Substitutions in a minibinder against a Poribacteria DUF4351 domain-containing protein

The starting design was an 88-residue helical minibinder that lay with its first and third helices against the target, a DUF4351 domain-containing protein from a Poribacteria bacterium. All structures and binding effects described here were inferred by computation, and none was observed experimentally.

Target sequence: MKPPTGINIERWVQACVTATRAAPVDQETQVDLLYGISVFGGIVYNAELLDRLIPEELMLESKTYQRQRERILRENTIENTLALLKRRFRTEEVSALTPALQNINDLERLQQLLVAVPEMQSLETFEQMLHE

Starting design: NFMRKYVMFVAKVLLKRLKELLPIVKKEAEKKGYPEELKYIIELIEKLISILQYKIDNDAPITYEDAETIFNLLQDIVYDVAVYWANN

Modelled complex:
Amino acid sequence: MKPPTGINIERWVQACVTATRAAPVDQETQVDLLYGISVFGGIVYNAELLDRLIPEELMLESKTYQRQRERILRENTIENTLALLKRRFRTEEVSALTPALQNINDLERLQQLLVAVPEMQSLETFEQMLHE
Amino acid sequence: NFMRKYVMFVAKVLLKRLKELLPIVKKEAEKKGYPEELKYIIELIEKLISILQYKIDNDAPITYEDAETIFNLLQDIVYDVAVYWANN
Repeated sequence: MKPPTGINIERWVQACVTATRAAPVDQETQVDLLYGISVFGGIVYNAELLDRLIPEELMLESKTYQRQRERILRENTIENTLALLKRRFRTEEVSALTPALQNINDLERLQQLLVAVPEMQSLETFEQMLHE
Repeated sequence: NFMRKYVMFVAKVLLKRLKELLPIVKKEAEKKGYPEELKYIIELIEKLISILQYKIDNDAPITYEDAETIFNLLQDIVYDVAVYWANN
């Protein structure tokens, strides 16, 4: 159901945030419901507005959410690194690097590798950086 | 891709939490003799669970139209639950 007539989406979302915090479920469930509102509302309306109304500090109260978020970020960083390497060096040989990238648990390290791709002169240079 | 993986992850988290909320609402409805407002809330929760379960089971893309439906149902659920418990 859409927001009631005469109320803007911001006030409606704020009412839903308040309502979720009052729901008869534990805090972790409240936070996960709010995250659902934020993500799906952001697709439909305005992600910046929803991110402001549902602050990151509240989302960090869910340890399960934090662990899954980090895993997905690692997986996506690896996927993006491989895609950029394929694009830059026009080779399918980059697929051989997948196991080495997957063995890196440190998200910051994976992000450093991703941002380094545009600076690499060759796939061999990237592979050397990968193994330090 | 990255956005598709995030949306599916959130759908899975949401499904888990709705399945935890549903028995709480059903227990209250049984206790109170199934008042119309609780029957309606149960209907909304079951509908959203069905949509999410289908998307997850079939690895089906969550379209813009799906996201609008999910968003509207979720808002109605949390709002109606809060109104019920504030008044009861």

Binder V7, L14, I62, I70 and F71 gathered around target F40. On helix 1, binder F9 lay against target Y65, Q68 and I72, while binder R17 formed salt bridges with target E28 and D32. Helix 3 ran from target I43 and V44, past W12, to the loop at P24.

1. With F2Q, L18P and L74F, the design ranked lower than the start and was set aside. Binder F2 had rested on target L73 and N76, L18 had grazed target L33, and L74 had lain against target G36 and I37. The variant could not be placed reliably on the target. Proline may have disrupted helix 1, or phenylalanine crowded the interface, but the effects could not be separated.

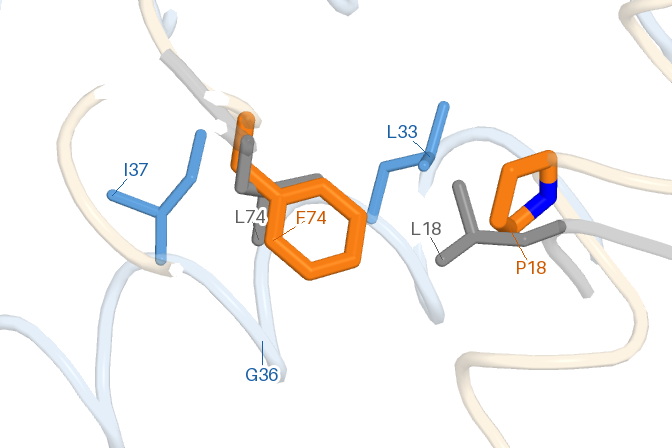
L74F and L18P near target L33, G36 and I37, with old side chains in gray, new ones in orange and target residues in blue. These views use one predicted model apiece and draw its polar contacts as dashes; the text goes by what most predictions agree on, which may be fewer bonds.

2. A82G raised computed binding by a large margin, and this variant became the best design so far. The alanine, on helix 3, had packed against target A19, whereas glycine only brushed A19, A22 and A23. Elsewhere, binder L14 reached target L33, V78 reached target I37, and R17 gained a hydrogen bond to target T29. Removing the methyl group probably let the binder settle more closely against the target.

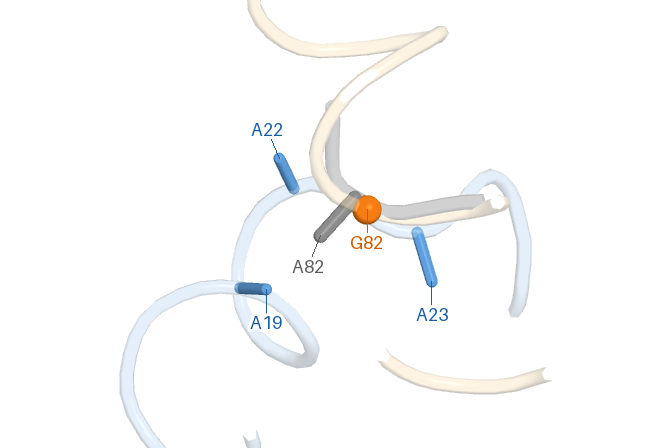
A82G beside target A19, A22 and A23.

3. D80N left the ranking about level and was not kept. Neither aspartate nor asparagine at this helix 3 position held a lasting contact with the target, which may be why removing the charge mattered little.

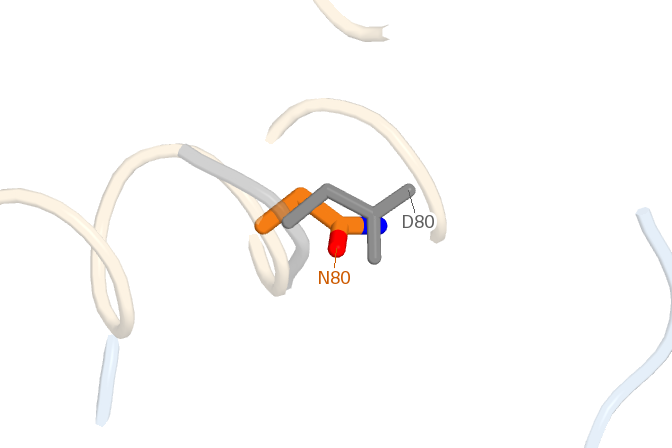
D80N, with no target residue near enough to be drawn.

4. K5R, N72D and Q75A together scored above the best design so far, and all were carried forward. On helix 1, arginine retained the lysine's salt bridge to target E79 and contact with I72, but not its hydrogen bond to N76. On helix 3, binder D72 lay against target K2 as asparagine had, now offering an opposite charge. Binder A75 still touched target W12 but gave up the glutamine's hydrogen bond to it and contacts with C16 and I37. Binder F71 gained target V13, while V78 left target T20. Better charge pairing or a closer fit may have helped, but no substitution was isolated.

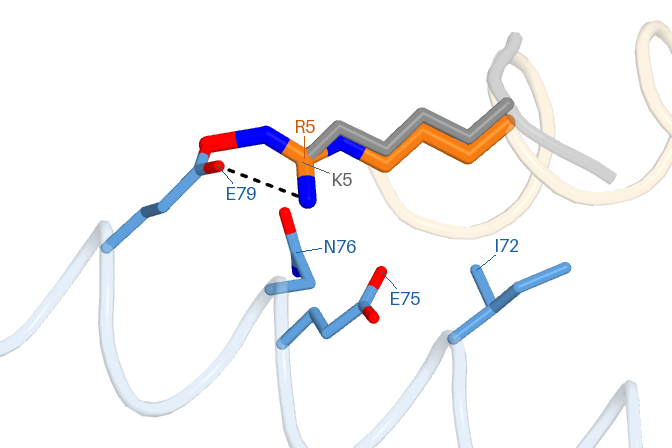
K5R with target I72, E75, N76 and E79.

5. Computed binding held steady with F9Y, I70V and A86K, which were not adopted. Binder Y9 covered target Y65, Q68 and I72 as phenylalanine had, suggesting room for a hydroxyl group. The shorter V70 still met target F40, although binder L14 no longer did. Binder position 86, near the end of helix 3, only skimmed target A22 with either residue.

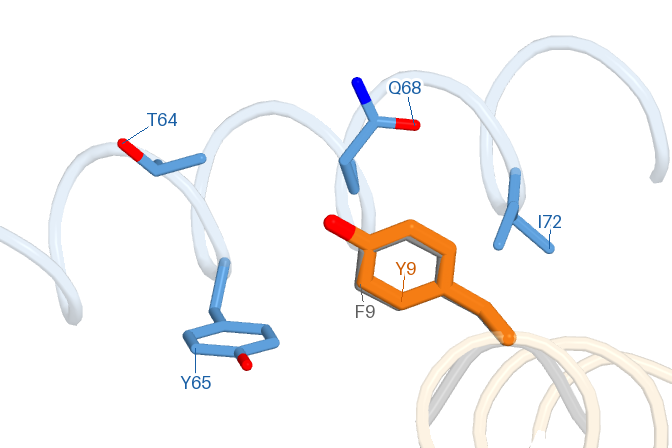
F9Y with target T64, Y65, Q68 and I72.

6. The combination A67V, L74M and A86H ranked about even with the best design so far and was dropped. On helix 3, V67 added target F40 to the alanine's contact with I43, flexible M74 kept target I37 while trading G36 for L33, and H86 stayed marginal. Binder V10 gained target F40 and I62 lost it, so the hydrophobic packing seemed rearranged rather than improved.

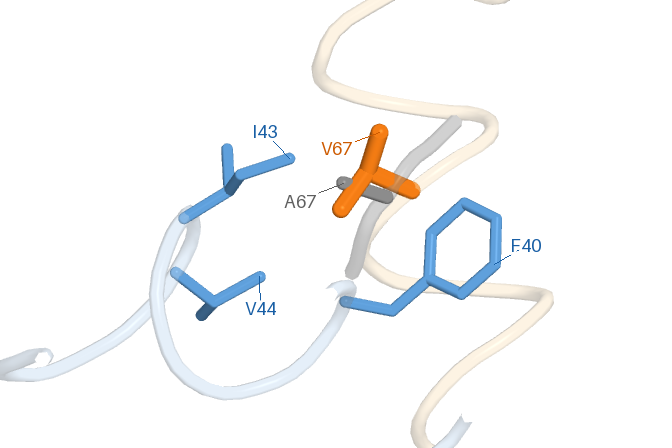
A67V with target F40, I43 and V44.

7. I62F made no clear difference to the ranking and was not retained. In the loop before helix 3, phenylalanine leaned on target F40 just as isoleucine had. Either hydrophobic shape apparently served.

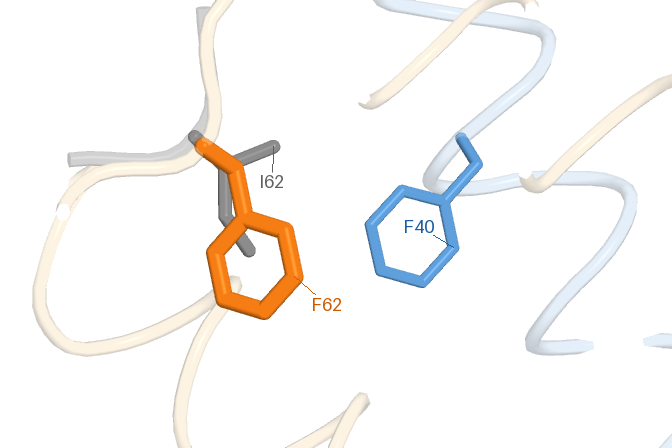
I62F beside target F40.

8. Y6S, V7A and D72Y scored on a par with the best design so far, which stayed in place. Binder Y6 had hydrogen-bonded to target Y35 and packed on Y35 and R69, whereas serine bonded to Q68 instead. Binder A7 largely withdrew from target F40 and I43, and R5 lost its salt bridge. Meanwhile, binder Y72 spread over target M1, K2 and P3 and hydrogen-bonded to Y45. Gains on helix 3 may have offset losses on helix 1.

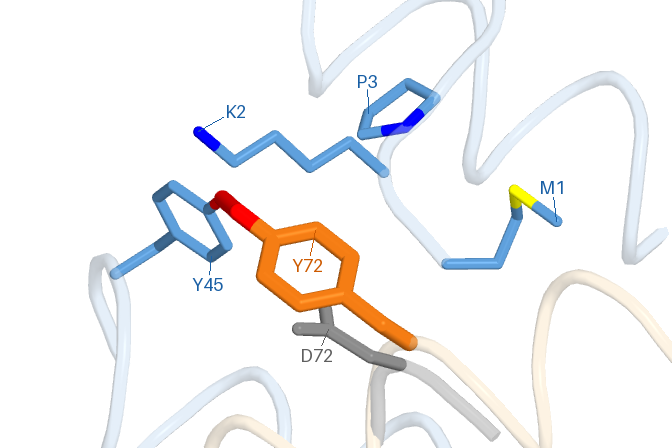
D72Y with target M1, K2, P3 and Y45.

9. After L74R, Y79L and V81Y, computed binding went down sharply, and the variant was discarded. Along helix 3, L74 had contacted target G36 and I37, Y79 target W12 and A15, and V81 target A23 and P24. No dependable binding arrangement emerged for the variant. Burying arginine's charge against a nonpolar surface was a plausible cause, though losing the aromatic ring at 79 or adding bulk at 81 could also have contributed.

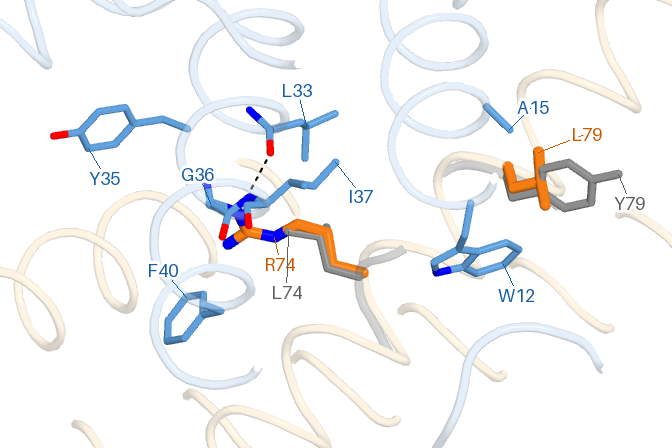
L74R and Y79L with target W12, A15, L33, G36, I37 and F40.

10. V7A, F9Y and A75K produced a similar ranking and were not taken forward. Binder A7 held target F40 but fell short of I43, and Y9 kept target Q68 and I72 but lost Y65. Binder K75 made only glancing contact with target W12, against which alanine had packed. New contacts from binder V10 to target F40 and from L14 to target G36 may have compensated.

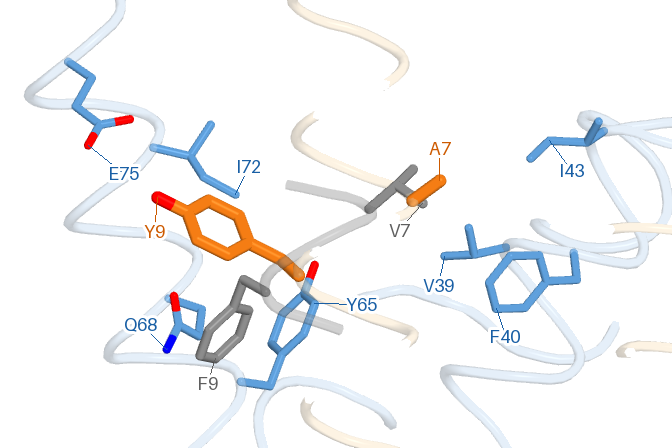
F9Y and V7A with target V39, F40, I43, Y65, Q68 and I72.

11. The ranking barely moved with F9R, F71Y and A75S, so the best design so far stood. Binder R9 left the patch that phenylalanine had covered and approached target R71, a like charge. Binder Y71 retained target I37, F40, G41 and Y45 but lost I9 and V13, while S75 added a hydrogen bond to target W12. The contacts did not readily explain why the losses were tolerated.

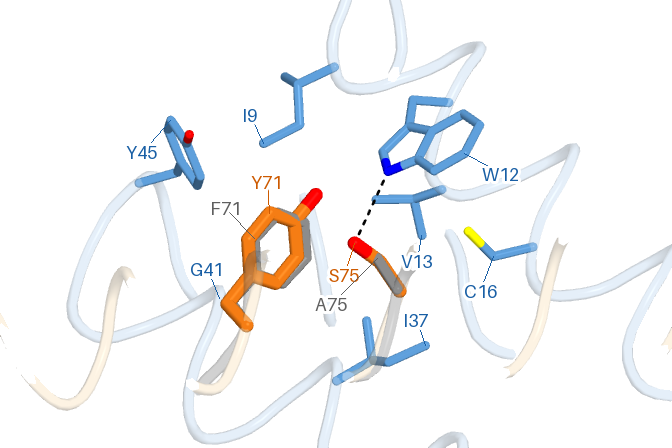
F71Y and A75S with target I9, W12, V13, I37, G41 and Y45.

12. On its own, I70V left computed binding essentially unchanged and was not kept. Binder valine still reached target F40 from helix 3, so isoleucine's extra carbon appeared dispensable.

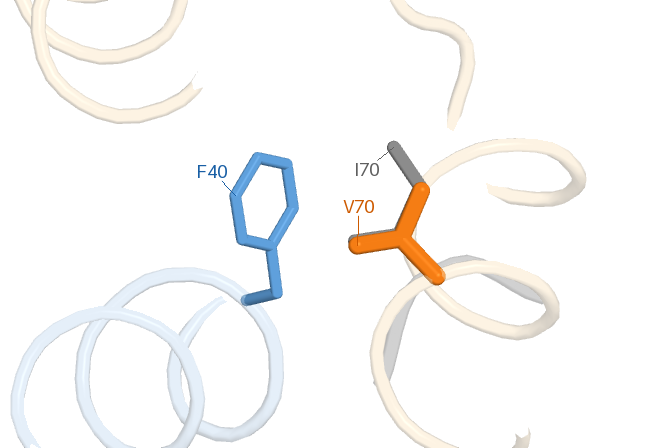
I70V beside target F40.

13. Y64W scored neither clearly above nor below the best design so far and was passed over. Early in helix 3, tryptophan covered target I43 and V44 as tyrosine had, but lacked its hydrogen bond to the V44 backbone. A new bond appeared between binder Y40 and the backbone of target M1. Aromatic cover may have mattered more here than the original hydrogen bond.

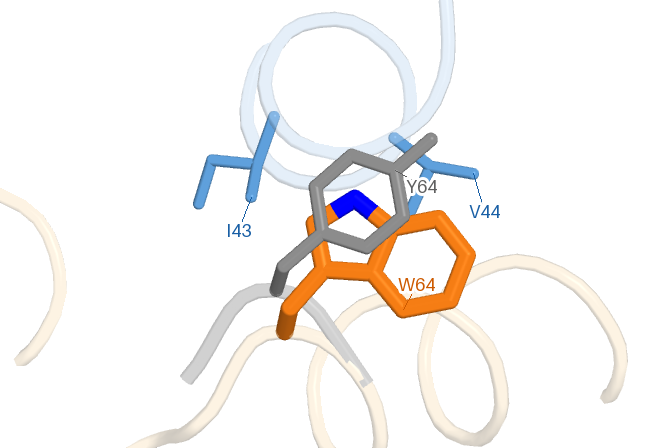
Y64W with target I43 and V44.

14. R5K, Y6F and A75M gave a comparable ranking and were not adopted. Binder K5 lost the arginine's contacts with target I72 and E79. Binder F6 stayed on target Y35, but without the hydrogen bond or the contact with R69. The longer M75 reached beyond target W12 to V13, C16 and I37, perhaps making up for those losses.

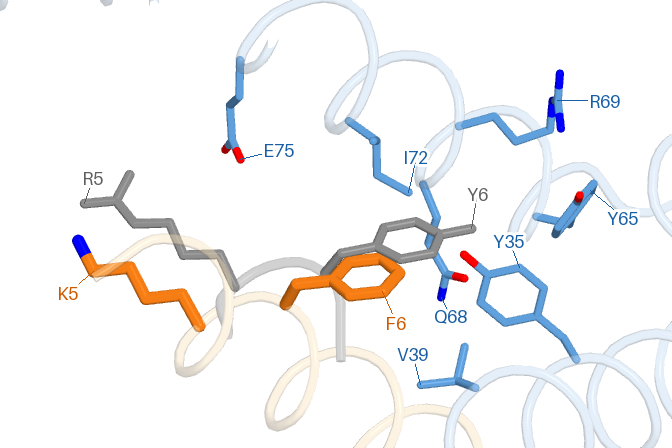
Y6F and R5K with target Y35, V39, R69 and I72.

15. With V78L, Y79F and A86Q, computed binding stayed about where it was, and none was retained. Binder L78 kept target L33 and I37 while exchanging C16 for T20. Binder F79 lay on target W12 and A15 like the tyrosine, suggesting that the ring sufficed, and Q86 remained peripheral at target A22. Additional helix 1 contacts with target L33 and P24 brought no evident benefit.

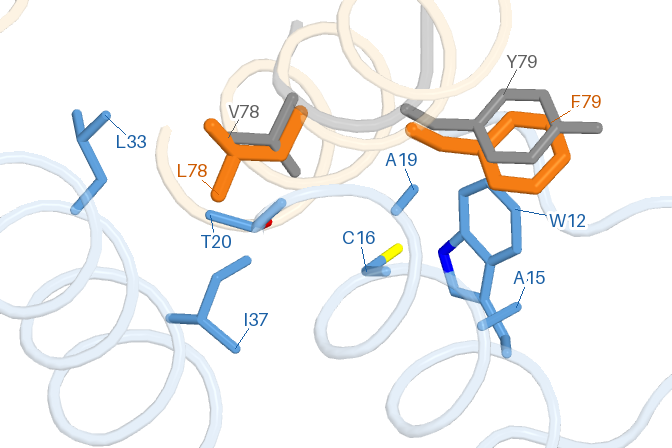
V78L and Y79F with target W12, A15, C16, T20, L33 and I37.

16. F2Y, Y40F and V81L ranked alongside the best design so far without replacing it. Binder Y2 stayed on target I72 and L73 and hydrogen-bonded to R69, where phenylalanine had only packed. Binder position 40, on helix 2, lost a faint contact with target M1, and L81 lost the valine's hold on target A23 and P24. These contacts at the rim seemed to carry little weight.

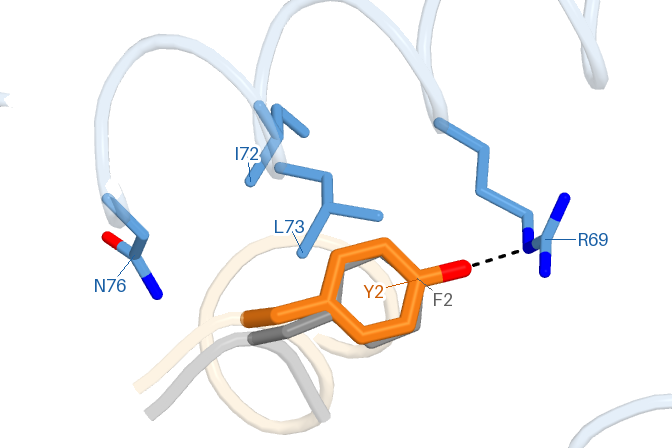
F2Y with target R69, I72, L73 and N76.

17. D76K had little effect on the ranking and was left out. The helix 3 aspartate had touched target M1 and hydrogen-bonded to its backbone, whereas lysine merely brushed target W12. Tolerance of a reversed charge suggested that this link to the target's N-terminus was not essential.

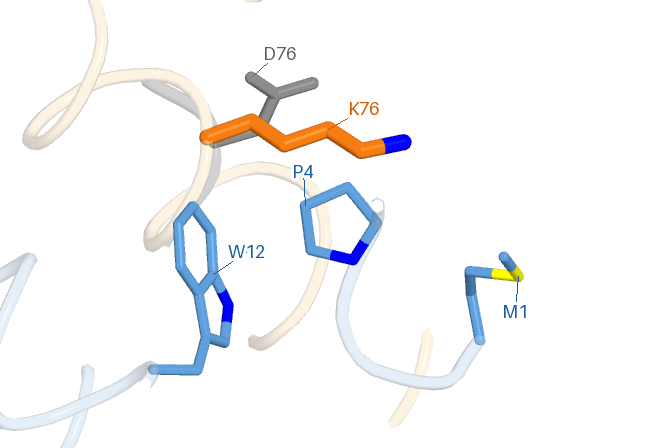
D76K with target M1, P4 and W12.

18. The design ranked higher with Y6K, I62F and I70V, and all were carried forward. Binder K6 only grazed target Y35 and V39, giving up the tyrosine's hydrogen bond and packing, while F62 and V70 both remained on target F40. Binder L14 gained target G36 and L21 gained target P24, although F2, R5 and V7 each shed some contact. I62F and I70V had been neutral singly, so the gain may have come from Y6K or from the combination, and the contacts did not settle which.

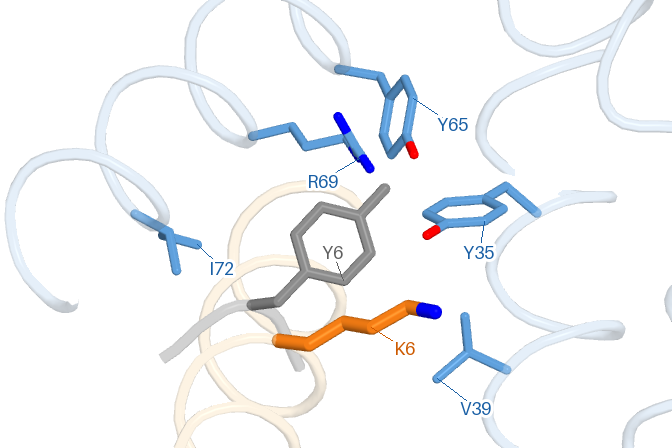
Y6K with target Y35, V39, Y65, R69 and I72.

19. N1Q, Y40I and D76G scored about the same as the best design so far and were not kept. Binder N1 had just reached target E79, and Y40 target M1 and K2, but neither replacement made a stable contact. At binder position 76, only a slight touch on target W12 remained, and Y64 lost target I43. The replaced residues had all been marginal, which probably explained the flat result.

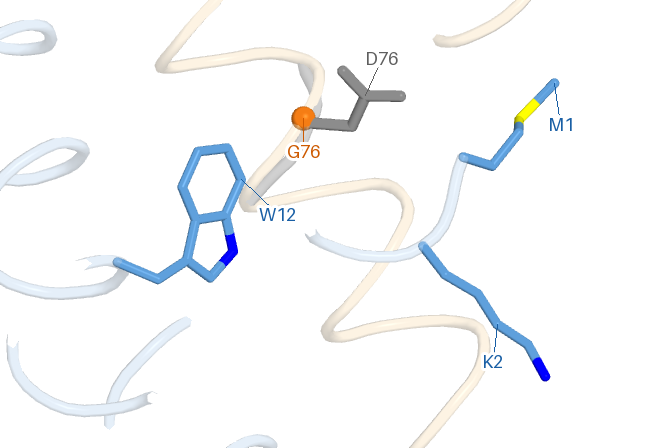
D76G with target M1, K2 and W12.

The best design overall was that of trial 18, carrying K5R, Y6K, I62F, I70V, N72D, Q75A and A82G. It ranked far higher than the start, and its interface was predicted with confidence.

Final design: NFMRRKVMFVAKVLLKRLKELLPIVKKEAEKKGYPEELKYIIELIEKLISILQYKIDNDAPFTYEDAETVFDLLADIVYDVGVYWANN

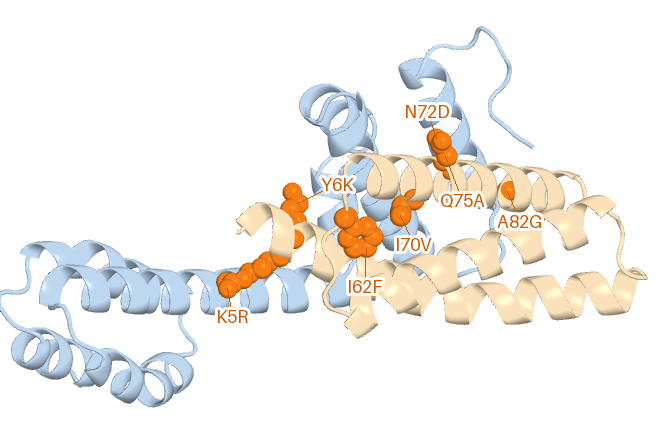
The whole final complex, with the target in pale blue, the binder in pale orange and side chains that differ from the start as orange spheres.

For this target, the predictions favored a hydrophobic core around target I37 and F40. Binder V7, L14, F62, V70 and F71 enclosed target F40, with F71 also reaching I9, W12, V13 and Y45, while binder L74 and V78 covered target I37. Aromatic residues suited binder position 64, over target I43 and V44, and position 79, over target W12 and A15. At the acidic edges, binder R17 paired with target E28 and D32, and R5 with target E79, although the latter pairing could be lost with little net effect.

The clearest single preference was for glycine over alanine at binder position 82, facing target A19. Lysine at binder position 6 and alanine at 75 each belonged to an improved combination, but both positions accepted varied side chains, as did 76 and 86. The predictions favored keeping position 74 nonpolar and non-aromatic, as leucine or methionine, and avoiding proline within helix 1. Those cautions remained tentative, because phenylalanine or arginine at 74 and proline at 18 were tried only alongside other substitutions.